Substitutions in a minibinder against a DUF3293 domain-containing protein

The target is a bacterial DUF3293 domain-containing protein, and the sequence here may be just one domain of it. The binder is a helical minibinder of 72 residues.

Target sequence: MIDKKLWRAYAQIRFHFSALPLKAEFAVITAWNPRSLRLSDNENRQKNQHLQQYLIGYDWVEFLVGGEDFCWYEESFAVCMPLIEAKKLAMKFDQNAIYYVINDELTLHACVGEQRLHLGSLSEKRK

Starting binder: SRVEELEAEFRELIRGASEPEAFRLGRQFQRRVFQEFLADLDQASPEERRRILDDMDEFFEFLAERFSGRGQ

Modelled complex:
């Protein structure tokens, strides 16, 4: 179970992107700030370079996920990968949760267990 | 080792292939191998889990280096 305060924070985010991946079903994942512990941008980008090695077989584009004003954000990948695979990959990079999109419908998923929350439309959360 | 066996299997798979065909085969191979590693992690002891994760990192680095510069 993810802590209620942290879960609420994950639910209150916006997305910045220039393109969508080729399919209408995709995960949004990152290696930034493992275990929700803030690292430097340089350390986080190195972790994302490592994560990117696992994406060769998939179609993906870059997203930013951040707060309402983007004073904080995490560089992320929108990747056409099945939900279960995406959760396990995110767990390898010590992430607590991921986002999953199906036909513009956005859902927050805990990596462990069945905790999830429908967040509405990805398009309406675009910044 | 497991990684050496996977690398050898991959090299044999793409022997004689053009670069576009090698990339196509590499994408398919990567997906198969990823699923196999995930299945092993589901059944692993804590000690086995560390070895499996290390093998995953090593093999996927090998594969990514083979296709460096091919973002399509």
């Amino acid at each position: 179970m993810i802590d209620k305060k942290l879960w609420r924070a994950y639910a209150q985010i916006r997305f910045h992107f220039s393109a969508l991946p080729l399919k209408a079903e995709f995960a949004v994942i990152t290696a930034w700030n493992p275990r929700s512990l803030r690292l430097s941008d340089n350390e986080n980008r190195q972790k994302n370079q490592h994560l990117q090695q696992y994406l060769i077989g998939y179609d993906w584009v870059e997203f930013l996920v951040g707060g309402e004003d983007f004073c904080w954000y995490e560089e992320s990948f929108a990747v056409c990968m099945p939900l279960i695979e995406a959760k396990k990959l995110a767990m390898k990079f010590d992430q607590n949760a991921i986002y999953y999109v199906i036909n513009d419908e956005l859902t927050l998923h805990a990596c462990v267990g069945e905790q999830r929350l429908h967040l509405g439309s990805l398009s309406e959360k675009r910044k | 080792s497991r990684v050496e066996e996977l690398e050898a299997e991959f090299r044999e798979l793409i022997r004689g292939a053009s670069e576009p065909e090698a990339f196509r085969l590499g994408r398919q191979f990567q997906r198969r191998v990823f699923q196999e590693f995930l299945a092993d992690l589901d059944q692993a002891s804590p000690e086995e889990r560390r070895r499996i994760l290390d093998d995953m990192d090593e093999f996927f680095e090998f594969l990514a280096e083979r296709f460096s510069g091919r973002g399509q």

The target site combines helical residues (His50, Gln53, Tyr54, Glu85, Lys88, Leu89, Met91 and Lys92) with a loop running through Ile56, Gly57, Tyr58 and Asp59, the strand residue Trp60, and Met81 in another loop.

All structures and changes in binding described here are computational predictions, not measurements. Each variant is made from the working design, meaning the best binder so far, and is compared with it.

Q: What does R31E/D57M do to the starting binder?

A: It ranks worse. The pair reverses a charge on helix 2 and removes one from helix 3. Neither binder can be placed reliably on the target, so contacts cannot explain the difference.

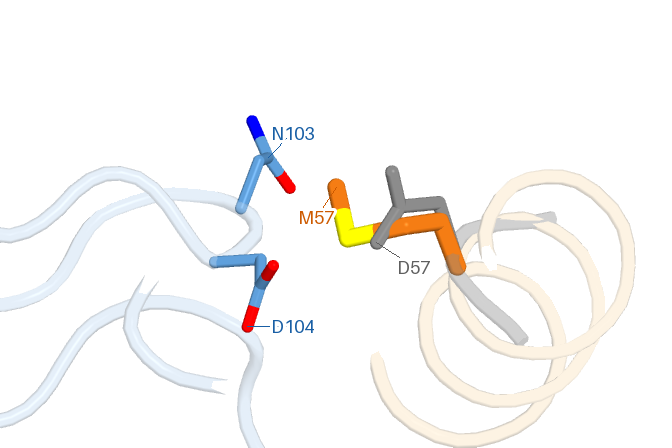
D57M near target Asn103 and Asp104, with the earlier binder overlaid on the variant's pose, the old side chain gray, the new one orange and target residues blue. Only one of the repeated predictions is pictured each time, with dashes for its possible hydrogen bonds; the text goes by what most predictions agree on, which may be fewer bonds.

Q: How does D42S, on helix 2, fare?

A: It is predicted to destabilize the complex. Serine replaces a negative charge with a small hydroxyl group, but the binding pose is uncertain both before and after, leaving the cause open.

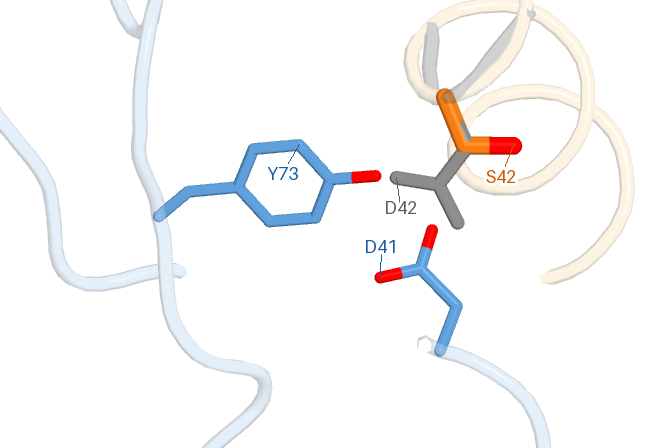
D42S near target Asp41 and Tyr73, with the earlier binder overlaid on the variant's pose.

Q: What happens with Q30N, which shortens a helix 2 side chain by one carbon?

A: The variant ranks far better and becomes the working design. The binder now has a well-defined pose, with its Asn30 against target Ile56 and Gly57. Glycine has no side chain, so a shorter amide may let the helix settle close to this loop.

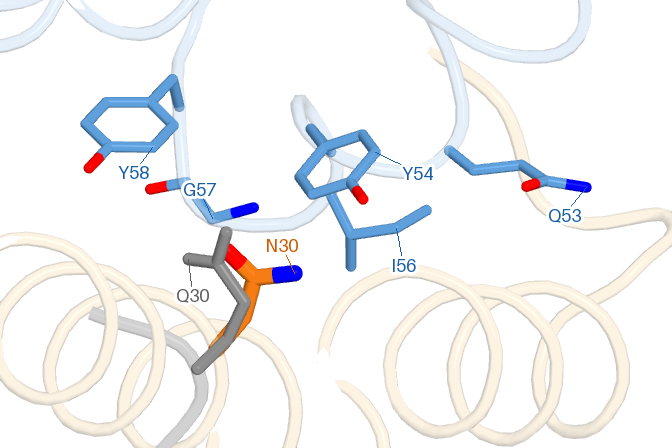
Q30N with target Gln53, Tyr54, Ile56, Gly57 and Tyr58.

Q: With Asn30 in place, what is the effect of D42A?

A: It ranks worse. Binder Asp42 forms a salt bridge with target Lys88, which alanine cannot do. The binder adopts another pose, with Ala42 against target Ala9 and Gln12, suggesting that the charge pair helps locate helix 2.

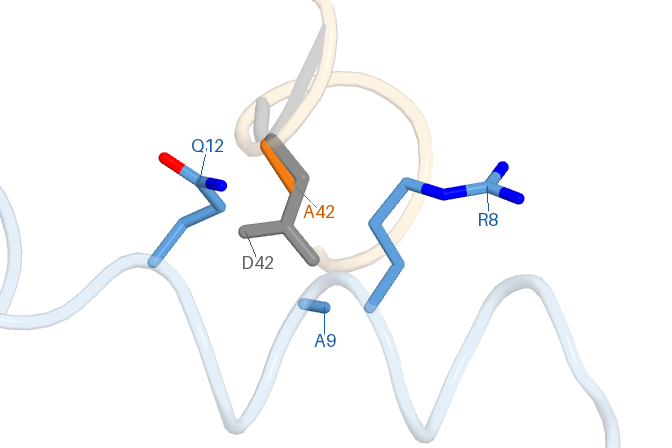
D42A near target Arg8, Ala9 and Gln12, with the earlier binder overlaid on the variant's pose.

Q: What about R27H, earlier on the same helix?

A: It is predicted to destabilize the complex greatly. Binder Arg27 hydrogen-bonds to the backbone of target Ile56 and rests against Gly57. With histidine, no reliable pose remains. The shorter, mostly neutral ring probably cannot match arginine's reach.

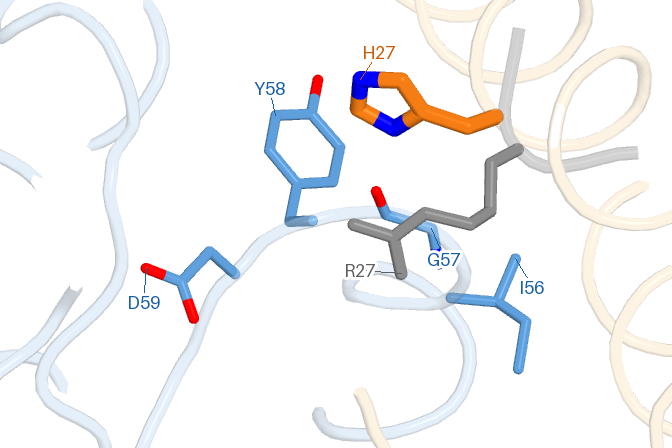
R27H beside target Ile56, Gly57, Tyr58 and Asp59.

Q: How does R31E behave alone?

A: It ranks far worse. Binder Arg31 lies against target Gly57 and Tyr58, whereas the glutamate variant has no dependable placement. A shorter, negative side chain may be ill suited to a loop that offers backbone carbonyls and an acidic Asp59.

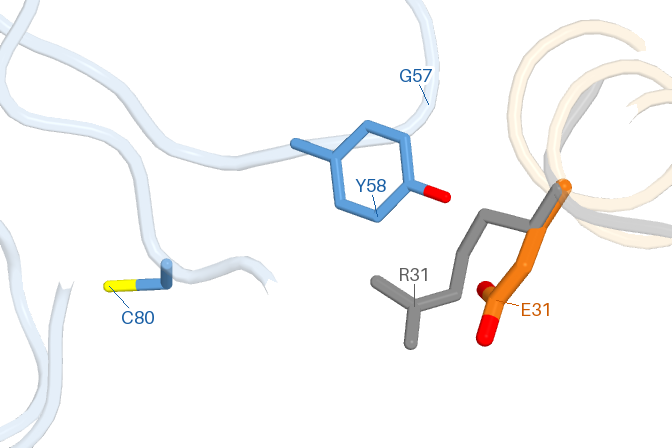
R31E near target Gly57, Tyr58 and Cys80, with the variant overlaid on the earlier design's pose.

Q: What does L53D, on helix 3, change?

A: It is predicted to stabilize the complex, and Asp53 joins Asn30 in the working design. Leucine simply rests against target Lys92, while aspartate forms a salt bridge with it. Binder Arg31 also gains a hydrogen bond to the backbone of target Gly57. These gains appear to outweigh the lost contact between binder Met56 and target Lys92.

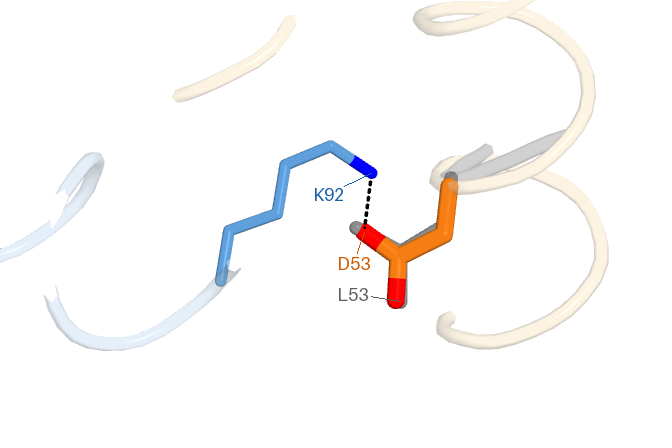
L53D beside target Lys92.

Q: What follows from R27V/F67Q, on helices 2 and 3?

A: The pair ranks far worse. In the working design, Arg27 touches target Gly57 and Phe67 touches target Ile56, but the variant's pose is uncertain. Valine sacrifices reach and glutamine sacrifices a hydrophobic ring, and either loss could matter.

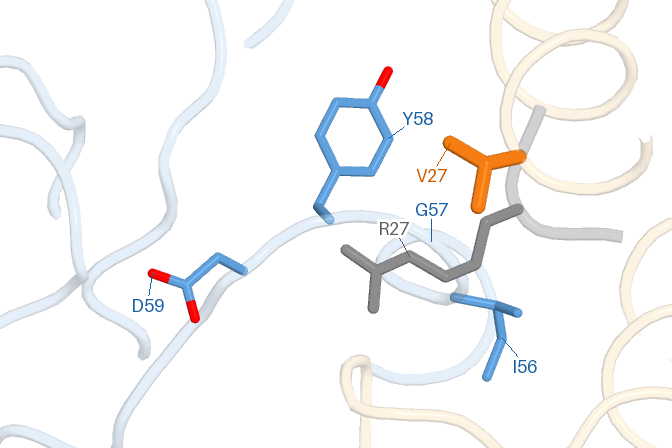
R27V with target Ile56, Gly57, Tyr58 and Asp59.

Q: What if N30Q restores glutamine now that the binder has Asp53?

A: The variant ranks worse. Asn30 contacts target Ile56 and Gly57; Gln30 keeps the Ile56 contact and hydrogen-bonds to the backbone of target Gln53, Tyr54 and Gly57. Binder Phe34 gains contact with target Tyr58, while binder Glu61 loses target Gln53. Extra hydrogen bonds do not ensure a better rank, perhaps because fitting in the longer side chain shifts the interface.

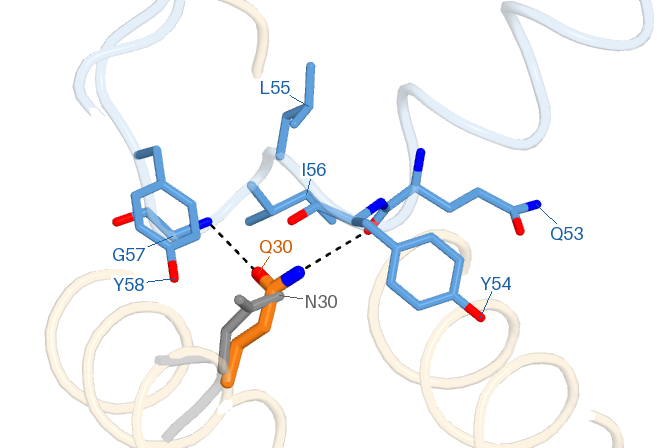
N30Q with the target stretch from Gln53 to Tyr58.

Q: How does R27V/D42E, both on helix 2, compare?

A: It is predicted to destabilize the complex markedly. Val27 still touches target Gly57, and Glu42 preserves the salt bridge to target Lys88. However, binder Asn30 and Arg31 both lose contact with Gly57, including Arg31's hydrogen bond, although Asn30 gains one to the backbone of target Ile56. A looser fit on the loop may be responsible, but neither substitution can be singled out.

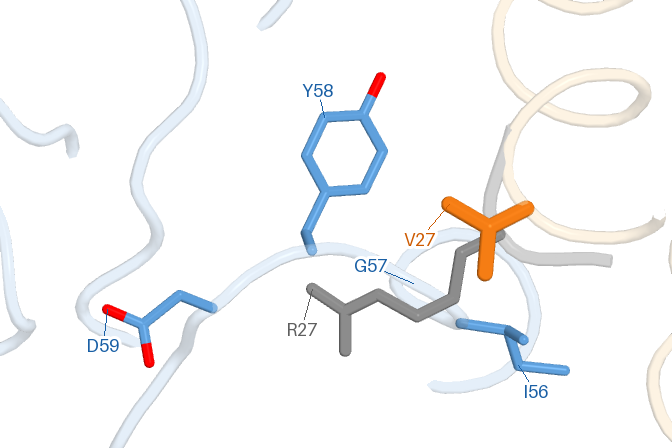
R27V near the target loop from Ile56 to Asp59.

Q: What comes of E7K/P20A, on helices 1 and 2?

A: This variant ranks better, and both substitutions are carried forward. Neither position touches the target consistently, before or after, so contacts do not explain the gain. The charge reversal or alanine's preference for helices might help indirectly.

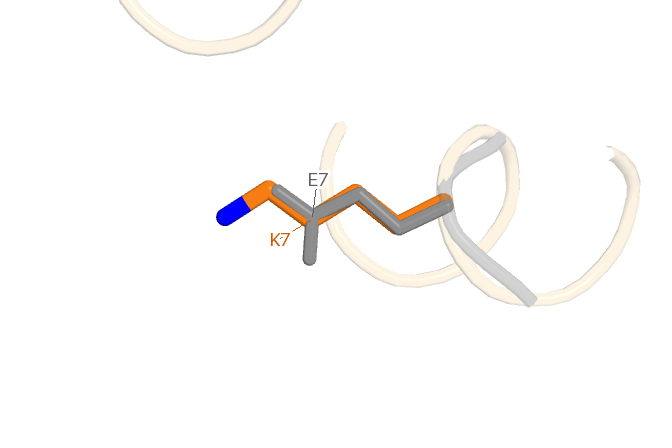
E7K, with no target residue near enough to be drawn.

Q: What is the result of D42A/D53H?

A: It ranks far worse. The binder loses the salt bridges from Asp42 to target Lys88 and from Asp53 to target Lys92, and its pose changes. Ala42 meets target Ala9 and Gln12, while His53 hydrogen-bonds to target Asp69 and lies against Cys71 and Trp72. D42A also changes the pose by itself, so histidine need not be the cause.

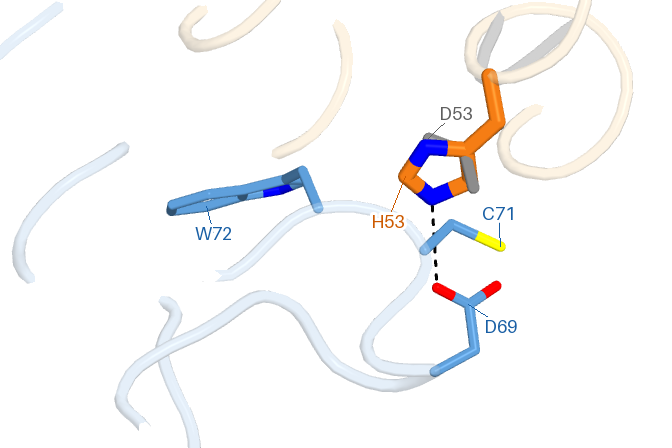
D53H near target Asp69, Cys71 and Trp72, with the earlier binder overlaid on the variant's pose.

Q: How does N30Q fare in a binder carrying Lys7 and Ala20?

A: Here it is predicted to destabilize the complex strongly. Asn30 sits against target Gly57, whereas Gln30 touches target Ile56 and hydrogen-bonds to the backbone of Tyr54. Again, the shorter amide seems to fit this loop better despite the bond that glutamine adds.

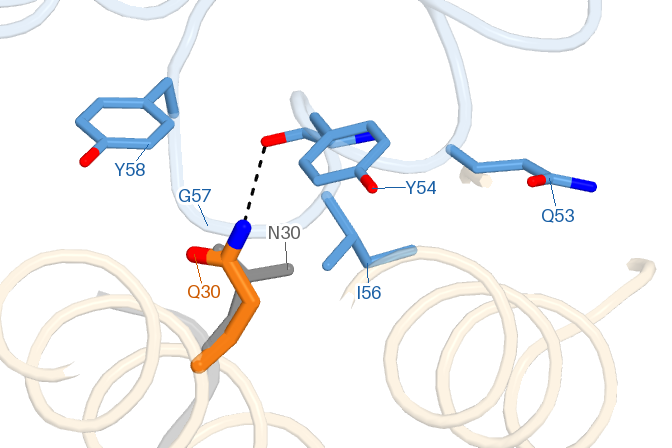
N30Q beside target Gln53, Tyr54, Ile56, Gly57 and Tyr58.

Q: What happens when R31F/Q35Y puts two aromatic rings on helix 2?

A: The variant ranks far worse. Binder Arg31 hydrogen-bonds to the backbone of target Gly57 and lies along Gly57 and Tyr58, while binder Gln35 hydrogen-bonds to target Glu85. With both replaced, the binder cannot be placed reliably. Lost hydrogen bonds and added bulk are plausible causes.

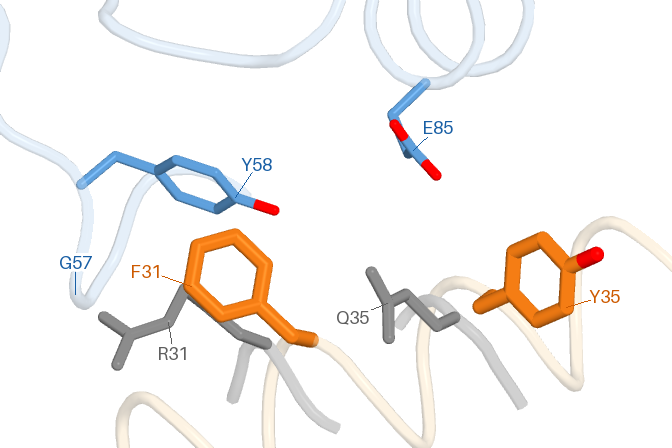
R31F/Q35Y with target Gly57, Tyr58 and Glu85.

Q: What does F60Y do by adding a hydroxyl group on helix 3?

A: It is predicted to destabilize the complex greatly. Either ring contacts target Tyr54, and the differences appear at the loop. Binder Arg27 and Arg31 lose their hydrogen bonds to the target backbone, and binder Asn30 trades its contact with target Gly57 for a hydrogen bond to the backbone of Ile56. Accommodating the hydroxyl may nudge the binder out of alignment.

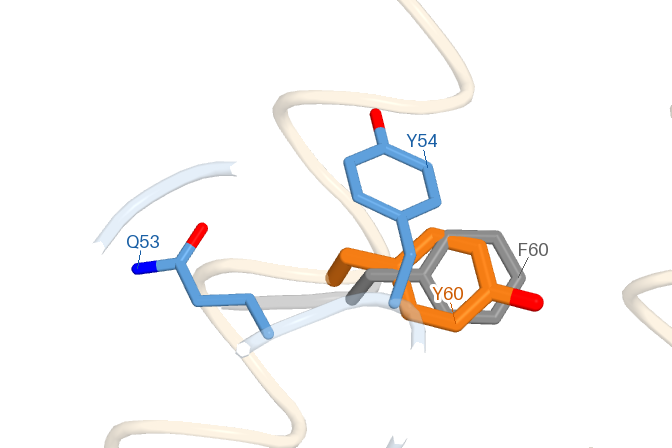
F60Y beside target Gln53 and Tyr54.

Q: Where does R27M, with its long but uncharged side chain, rank?

A: It ranks far worse. Met27 still touches target Gly57, but lacks arginine's contact with target Ile56 and its hydrogen bond to that backbone. Binder Asn30 and Arg31 also stop packing against Gly57. Length alone seems insufficient here without a hydrogen-bond donor.

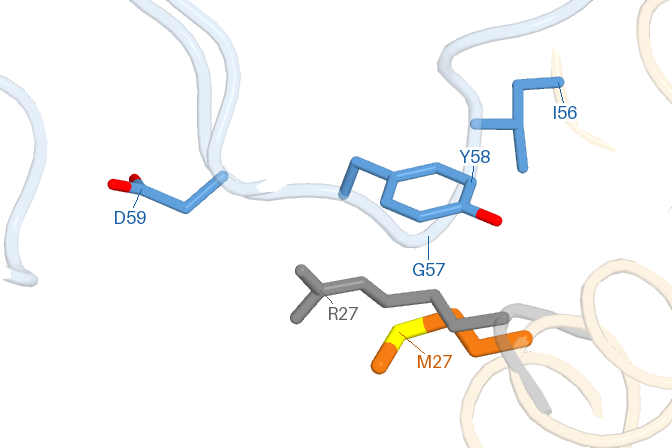
R27M with target Ile56, Gly57, Tyr58 and Asp59.

Q: What is the effect of D53Y, on helix 3?

A: It is predicted to stabilize the complex, so Tyr53 enters the working design. The salt bridge to target Lys92 gives way to packing against the same residue. Leucine also packs there yet ranks below aspartate, so tyrosine's advantage may come from its broad aromatic face, which can suit both lysine's carbon chain and its charge.

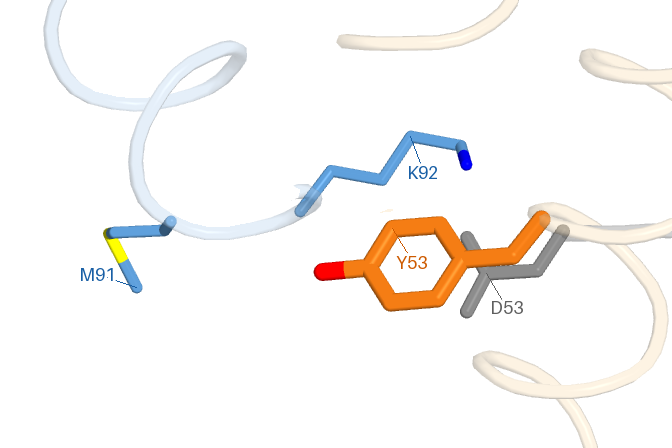
D53Y beside target Met91 and Lys92.

Q: How does G26N, on helix 2, compare?

A: It ranks far worse. Both glycine and asparagine only graze target Ile56, and binder Glu61 loses its contact with target Gln53. The contacts do little to explain so large a drop, though a side chain here may crowd the binder's own helices.

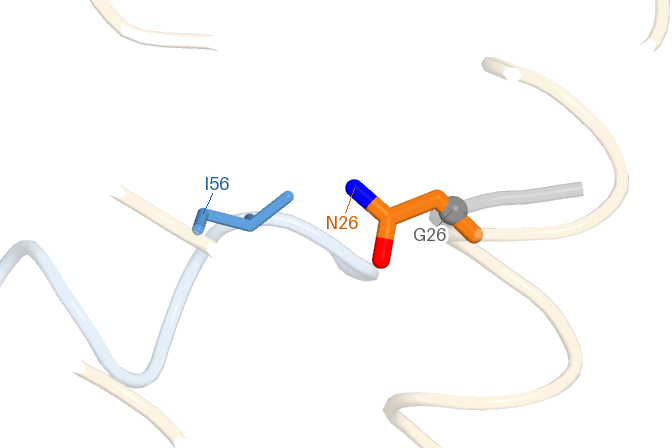
G26N near target Ile56.

The best design overall carries E7K/P20A/Q30N/L53Y relative to the start. It ranks far better than the starting binder, and its interface is predicted with confidence.

Its sequence: SRVEELKAEFRELIRGASEAEAFRLGRQFNRRVFQEFLADLDQASPEERRRIYDDMDEFFEFLAERFSGRGQ

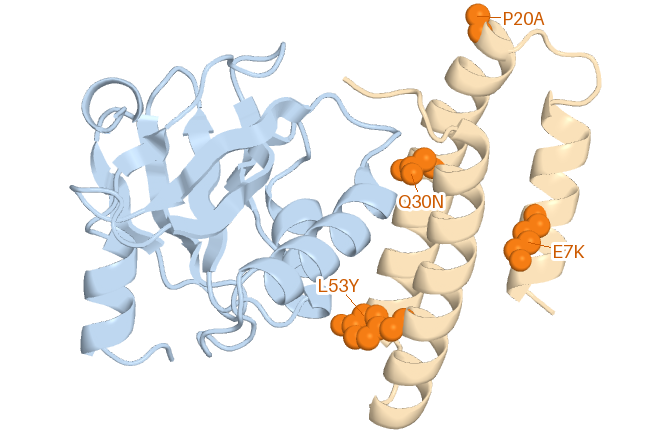
The whole complex, with the target pale blue, the binder pale orange and side chains that differ from the start shown as orange spheres.

Q: What does this target want from a binder?

A: The predictions favor a close fit between binder helix 2 and the target loop from Ile56 to Tyr58. Binder Arg27 and Arg31 supply long side chains that hydrogen-bond to the loop's backbone, and the compact Asn30 sits against it. Farther along, binder Phe34 contacts target Tyr54, Met81 and Leu89, binder Gln35 hydrogen-bonds to target Glu85, and binder Leu38 lies against target Glu85 and Lys88. An acid at binder position 42 pairs with that lysine.

On helix 3, the predictions favor tyrosine at position 53 against target Lys92, followed by aspartate and then leucine. Binder Asp57 forms a salt bridge with Lys92 and hydrogen-bonds to target His50 and Tyr54. The binder's hydrophobic Met56 and Phe60 cover target Tyr54, its Leu63 and Phe67 cover target Ile56, and its Glu61 and Ala64 meet target Gln53. Many of these roles rest on the modelled structure alone, without a single substitution to test them.

The predictions disfavor histidine or methionine at binder position 27, glutamine at 30, glutamate at 31, alanine or serine at 42, tyrosine at 60 and asparagine at 26. Above all, they favor preserving the fit against the target loop, even over adding hydrogen bonds.